# An antibody Fv against a Nocardia immunity protein

The surface that the Fv covered on Immunity protein 8, from a Nocardia polymorphic toxin system, comprised a helix, the neighboring strands and their loops. Aromatic and aliphatic side chains were interspersed with many acidic ones. Every structure and binding outcome here was computed, and none was measured.

Target sequence: MNIDVALTVRGLANEREWVGTTDLLVEVFEDERLENEVFVWMGETEDGLFVRAESDYPVIFSGFFRWSAAFEDRLTRRVTALVPHARVAFDWGYPDEE

Starting Fv: VH: EVQLVQSGAEVKKPGESLKISCKGSGYYFLMSNIGWVRQMPGKGLEWMGIINFYILKARYSPSFQGQVTISADKSISTAYLQWSSLKASDTAMYYCARGSRSSEDVFIFAYWGQGTLVTVSS VL: QSVLTQPPSVSGAPGQRVTISCTGSSSNIRDGEDVHWYQQLPGTAPKLLIYGDNNRHSGVPDRFSGSKSGTSASLAITGLQSEDEADYYCQSYDVKKIGPVFGGGTKLTVL

Antibody residues are marked HC (heavy chain) or LC (light chain) and numbered sequentially along each chain; unmarked residues belong to the target. Initially, CDR-H1 and CDR-H2 lay over the helix around W18 and the strand around W41, CDR-H3 reached R10 and E44, and CDR-L3 met D56 and Y57. Each mutant was built on, and compared with, the best design so far, called the parent sequence.

## Charged contacts of CDR-H2 and CDR-H3

The first mutant combined HC K57→D, HC R101→Q and LC K97→R. HC K57 had rested on F39, HC R101 had a salt bridge to E44 and a main-chain hydrogen bond to E46, and LC K97 had no stable partner. The set was predicted to be harmful. The Fv could not be placed reliably, perhaps because losing positive charge suited this acidic surface poorly.

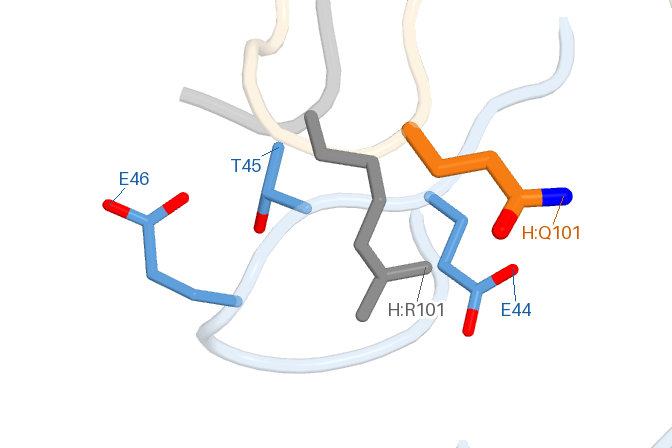
HC R101→Q beside target E44, T45 and E46, with the old side chain gray, the new one orange and the target blue. Dashes in these pictures mark polar contacts in a single prediction; only those that persist from model to model count as bonds in the text.

HC R101→Q was next paired with HC N52→F, replacing both the arginine at E44 and an asparagine lying against W41. The calculation disfavored the pair. It yielded no dependable complex, so a lost salt bridge and crowding near W41 were only plausible explanations.

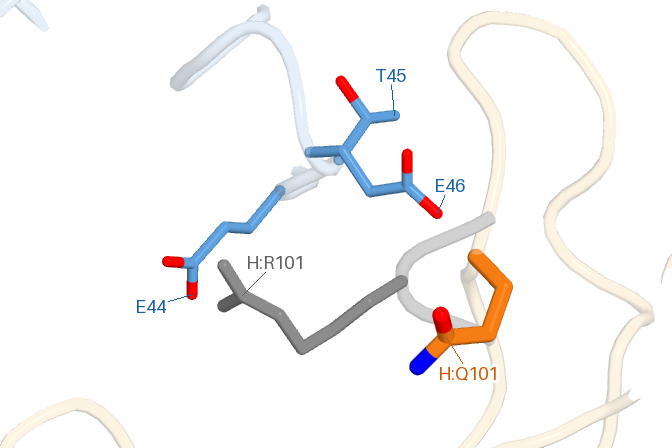
HC R101→Q near target E44, T45 and E46.

HC K57→V, HC E104→L and HC D105→Y replaced the lysine on F39, a glutamate that touched F50 and paired with R10, and an aspartate without a regular contact. These mutations were expected to hurt. The binding mode became uncertain, and leucine could not have supplied a countercharge for R10.

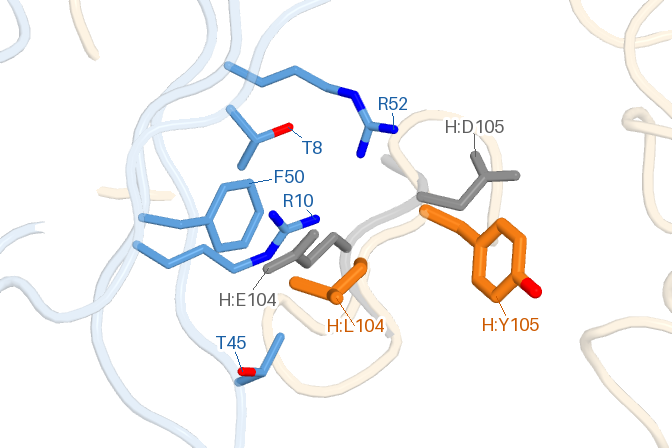
HC E104→L and HC D105→Y, overlaid on the parent pose, with target T8, R10, T45, F50 and R52.

HC R59→H, HC R101→N and HC E104→I changed the salt-bridge partners of D56, E44 and R10, respectively; HC R59 had also leaned on W41. The mutant was disfavored, and no trustworthy pose emerged. Removing so much charge pairing at once was the likely cost.

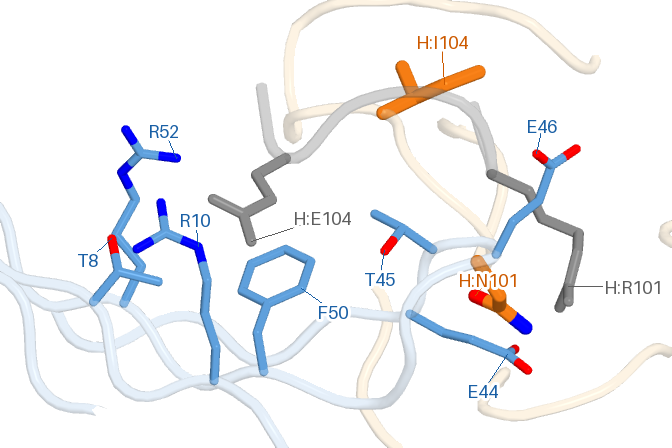
HC E104→I and HC R101→N, overlaid on the parent pose, with target R10, E44, E46 and F50 among their neighbors.

## CDR-H1 and the helix

HC Y28→K came with LC D53→N and LC K97→R. The tyrosine had packed against W18, E44 and L49, while neither LC residue consistently reached the target. The calculation strongly favored this mutant, which became the parent sequence. None of the new side chains held a stable contact, though HC R101 now also touched T45. The contacts did not explain so large a gain; a more positive Fv may simply have complemented the acidic target.

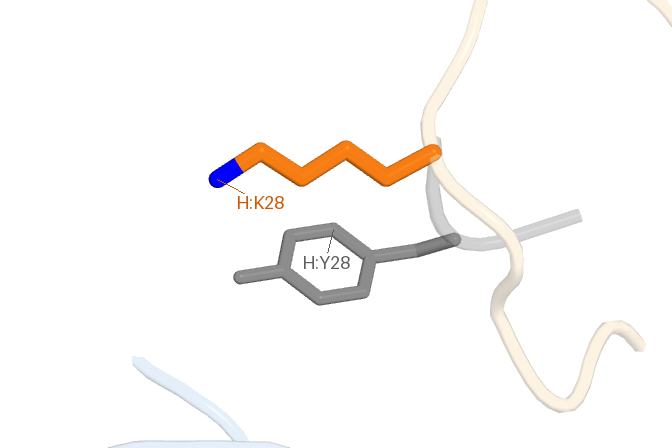
HC Y28→K, with the earlier binder overlaid on the mutant pose.

## The central strand and acidic loops

The next mutations were HC R59→I, HC R101→Y and LC I98→P. In this parent, HC R59 lay on W41 and paired with E54 and D56, HC R101 engaged E44 through E46, and LC I98 touched D56 and Y57. The combination was predicted to be helpful and was carried forward.

HC I59 covered F39 and W41, HC Y101 lay against E44 and kept the main-chain bond to E46, and LC P98 retained both neighbors. Elsewhere, HC F29 reached E44, HC L30 hydrogen-bonded to E15 and HC N52 to the V40 backbone, while HC I55 left T22 and V40. Better overall seating may have outweighed the lost salt bridges.

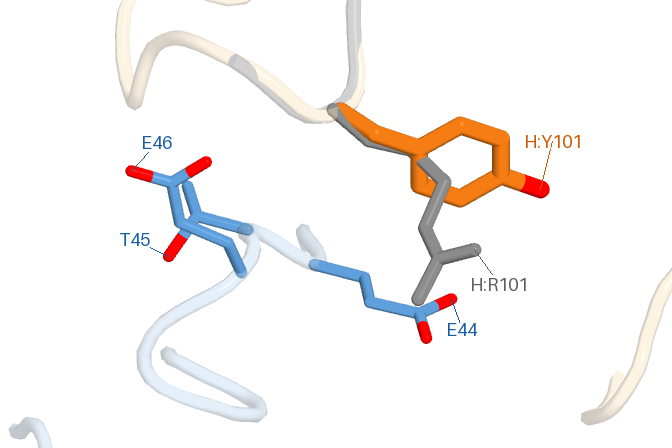
HC R101→Y beside target E44, T45 and E46.

HC Y101→Q and LC P98→S then replaced the rings resting on E44 and on D56 and Y57. Together they were expected to hurt. Glutamine preserved the E46 bond but lost the E44 packing, serine bonded to the D56 backbone but left Y57, and HC L30 came off W18. The new hydrogen bond apparently did not repay the lost packing.

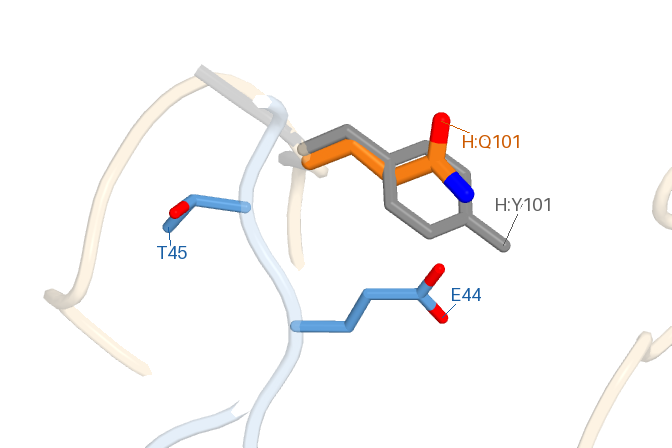
HC Y101→Q next to target E44 and T45.

Another mutant carried HC Y54→I, HC Y101→P and LC Y93→R. HC Y54 had nestled among V19, T22 and M42 and hydrogen-bonded to D23, HC Y101 had covered E44, and LC Y93 had grazed D56. The calculation disfavored it. The arginine gained a salt bridge to E54, but isoleucine lost D23, proline kept only the E46 bond, and HC L30 lost its E15 bond and W18 contact. Those losses probably dominated.

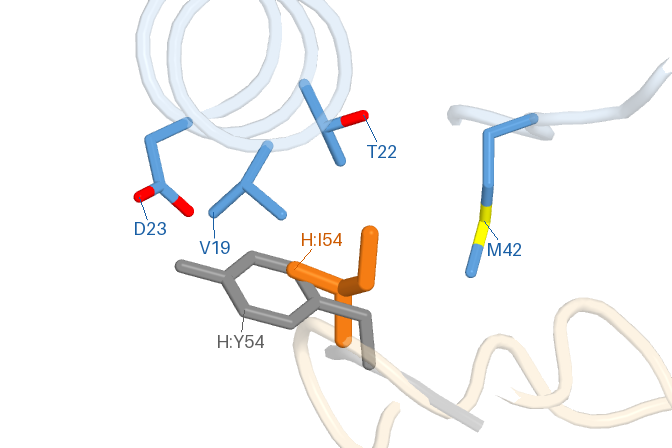
HC Y54→I among target V19, T22, D23 and M42.

HC I59→V shortened the side chain on F39 and W41, and HC S100→Y enlarged one that only brushed E44. This pair was predicted to be harmful. Both positions kept their contacts, but HC Y101 lost its bond to E46, suggesting that the bulky neighbor had disturbed the CDR-H3 backbone.

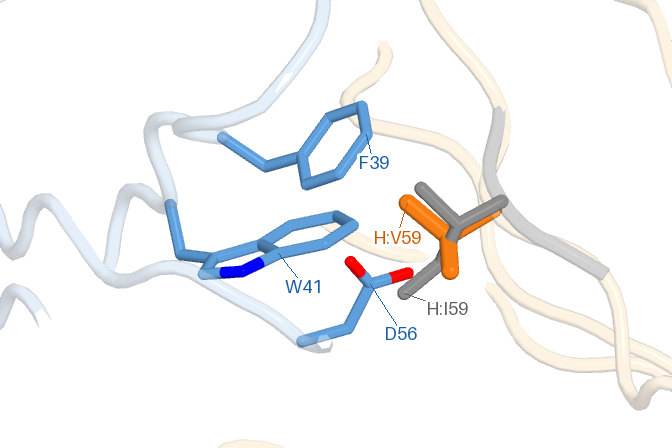
HC I59→V with target F39, W41 and D56.

HC I59→R returned arginine to the site over F39 and W41, alongside LC K96→I at a position with no lasting contact. The mutations were expected to help, and both entered the parent sequence. Arginine kept the aromatic contacts, touched D56 and formed a salt bridge with E54, while LC I96 just reached Y57. A long aliphatic stem with a charged tip plausibly suited this mixed patch, although neither mutation was tested alone.

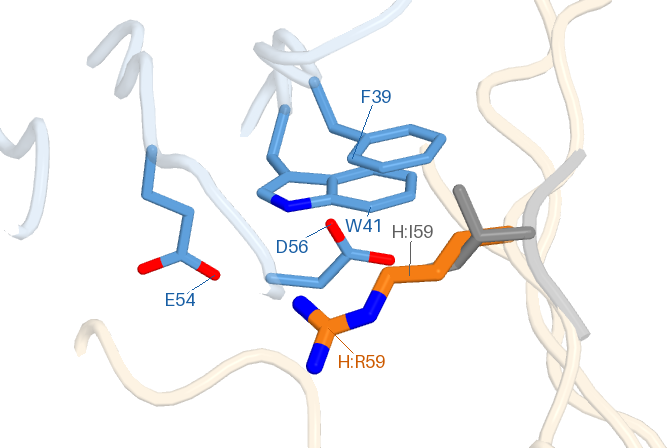
HC I59→R with target F39, W41, E54 and D56.

On that parent, HC Y101→Q, HC E104→D and LC P98→S altered the residues facing E44, R10 and the D56 loop, respectively. The calculation strongly disfavored them and found no reliable pose. Aspartate kept the charge but may have been too short for R10, compounding a pair of mutations that had already fared poorly.

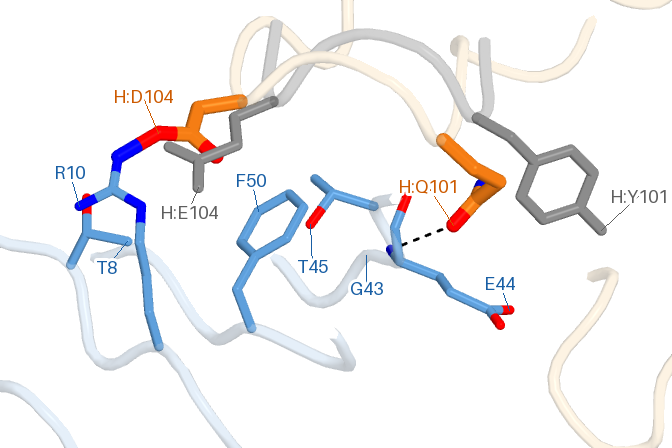
HC E104→D and HC Y101→Q near target T8, R10, G43, E44, T45 and F50.

HC Y101→Q and LC P98→S, again replacing the rings at E44 and the D56 loop, were also combined with HC M31→Y. The methionine had by now lost its regular hold on the helix. The mutant was predicted to be very harmful. HC Y31 reached W18, V19 and M42, but HC Q101 lost the E46 bond, and HC F29, HC L30 and HC S32 lost packing on E44, E15 and W18, respectively. Both CDR-H1 and CDR-H3 seemed to have been unsettled.

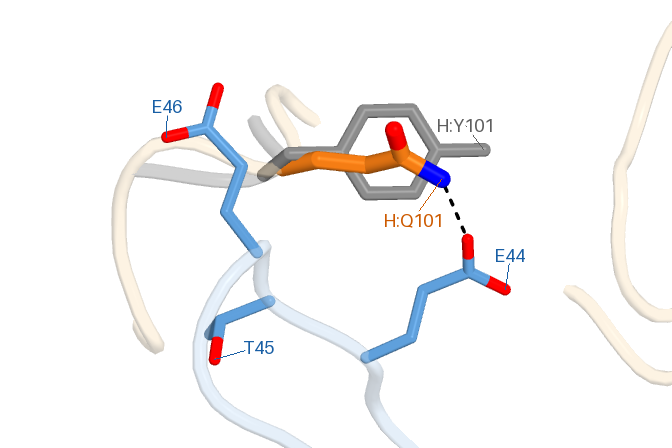
HC Y101→Q beside target E44, T45 and E46.

## Polar contacts along the helix and strand

HC L30→P, HC Y54→E and HC R59→K changed residues that had bonded to E15, D23 and E54, respectively. They were expected to hurt. Proline, which has no amide hydrogen, lost the backbone bond to E15. Glutamate kept the hydrophobic neighbors but put a negative charge beside D23, and lysine paired with D56 instead of E54. Repulsion and lost hydrogen bonds were the likely penalties.

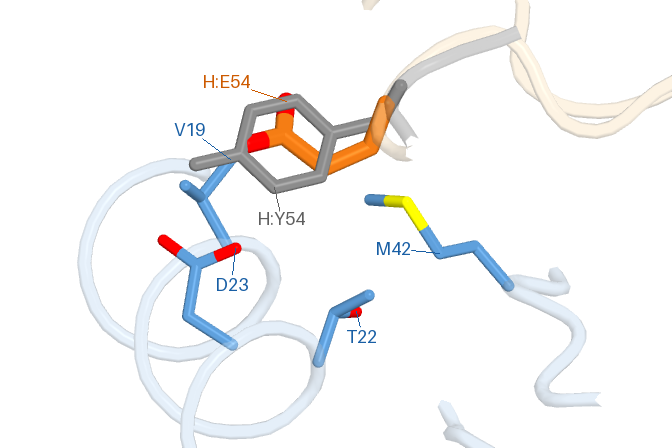
HC Y54→E among target V19, T22, D23 and M42.

HC N52→F was then tried with LC P98→S. The asparagine had bonded to the V40 backbone while fitting against W41 and M42, and the proline had rested on D56 and Y57. This mutant was heavily disfavored, leaving no credible complex. Phenylalanine could not make that side-chain hydrogen bond and was probably too large for the space.

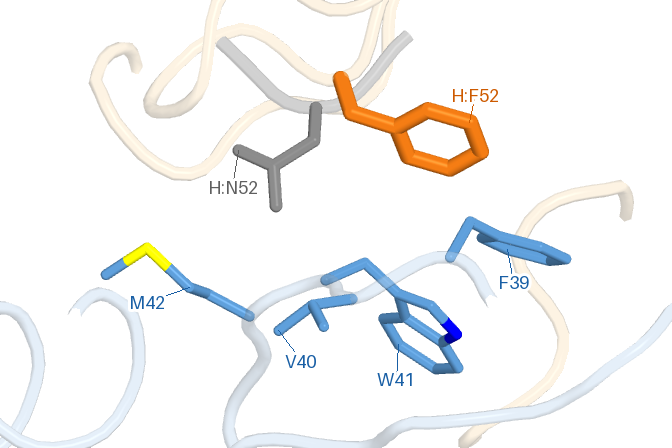
HC N52→F against target F39, V40, W41 and M42.

HC F29→Y, HC N52→D and HC E104→D followed. The phenylalanine had sat among N14, E15, W18, E44 and L49, while the other two residues held V40 and R10. The set was expected to hurt badly, and the Fv could not be positioned with confidence. Each change was chemically modest, but an added hydroxyl, a carboxylate facing the strand backbone or a shorter reach to R10 could each have spoiled a close fit.

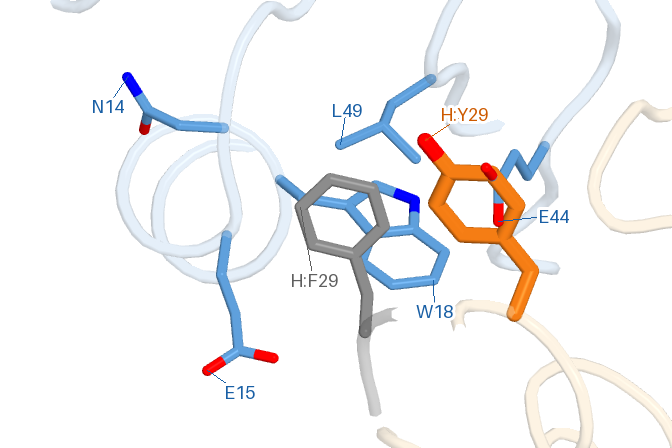
HC F29→Y, overlaid on the parent pose, with target N14, E15, W18, E44 and L49.

HC N33→T, HC F107→P and LC P98→S replaced an asparagine bonded to the M42 backbone, a phenylalanine skimming E54, and the proline on D56 and Y57. They were predicted to be severely harmful. Without a dependable pose the cause remained open, though threonine may have fallen short of M42 and the new proline may have distorted CDR-H3.

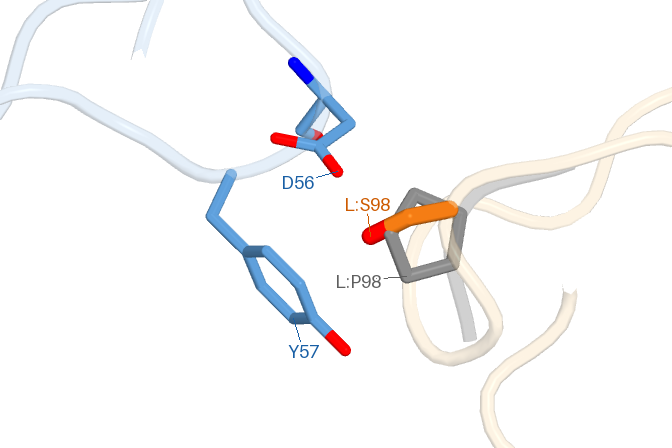
LC P98→S, overlaid on the parent pose, with target D56 and Y57.

## The W18 and R10 patches

HC K28→L, HC E104→Y and HC F107→E changed the partner of R10 and F50, along with residues in glancing contact with E44 and E54. The calculation disfavored this mutant by a wide margin. Leucine packed on E15 and W18, tyrosine spread over T8, R10, T45 and F50 without a salt bridge, and glutamate found no stable partner. The Fv shifted, bringing HC M31 onto the helix and taking HC F29 off W18, E44 and L49. The added packing apparently could not replace what was lost.

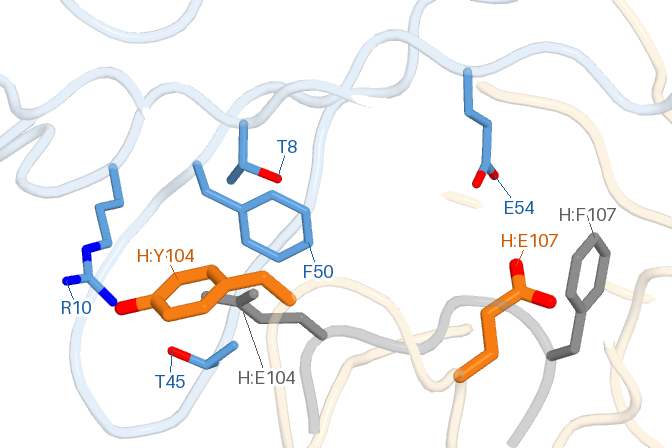
HC E104→Y and HC F107→E with target T8, R10, T45, F50 and E54.

HC M31→Y and LC E33→Y replaced two residues with no persistent target contact. The pair was predicted to be harmless but no improvement, so the parent sequence was kept. HC Y31 hydrogen-bonded to E15 and packed on W18, V19 and M42, HC K28 paired with E44, and LC Y33 remained unengaged. However, HC F29 again left W18, E44 and L49, so gains and losses probably cancelled.

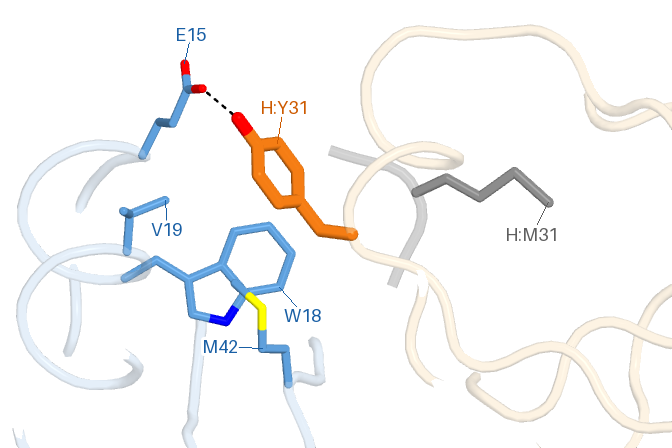
HC M31→Y with target E15, W18, V19 and M42.

## The whole interface

The best design was the mutant that restored HC R59 and added LC K96→I. It differed from the start by HC Y28→K, HC R101→Y, LC D53→N, LC K96→I, LC K97→R and LC I98→P. The calculation strongly favored it over the starting Fv and modelled its interface with confidence.

Final Fv: VH: EVQLVQSGAEVKKPGESLKISCKGSGYKFLMSNIGWVRQMPGKGLEWMGIINFYILKARYSPSFQGQVTISADKSISTAYLQWSSLKASDTAMYYCARGSYSSEDVFIFAYWGQGTLVTVSS VL: QSVLTQPPSVSGAPGQRVTISCTGSSSNIRDGEDVHWYQQLPGTAPKLLIYGNNNRHSGVPDRFSGSKSGTSASLAITGLQSEDEADYYCQSYDVIRPGPVFGGGTKLTVL

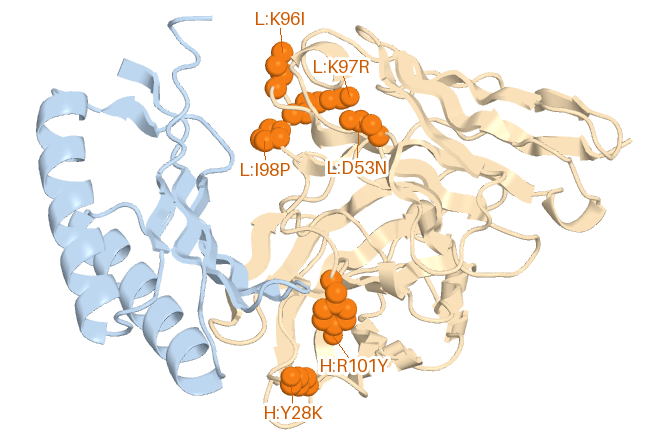
The final complex, with the target pale blue, the binder pale orange and side chains that differ from the start as orange spheres.

The predictions favored a binder that satisfied the target's exposed backbone, with compact amides at HC N33 and HC N52 bonding to M42 and V40, and the HC Y101 main chain bonding to E46. Around these they favored rings: HC F29 by W18 and L49, HC Y54 on the helix with a hydroxyl for D23, HC Y101 on E44, and LC P98 on D56 and Y57. The preferred charges were a glutamate at HC 104 for R10 and an arginine at HC 59 that crossed F39 and W41 to reach E54.

Mutations always came in groups, so these preferences remained inferences. On that basis, the predictions argued against an acid beside D23, a bulky or acidic residue at HC 52, shortening or neutralizing HC E104, and trading the rings at HC 101 and LC 98 for glutamine and serine. New contacts on the helix brought no predicted benefit when HC F29 was displaced along the way.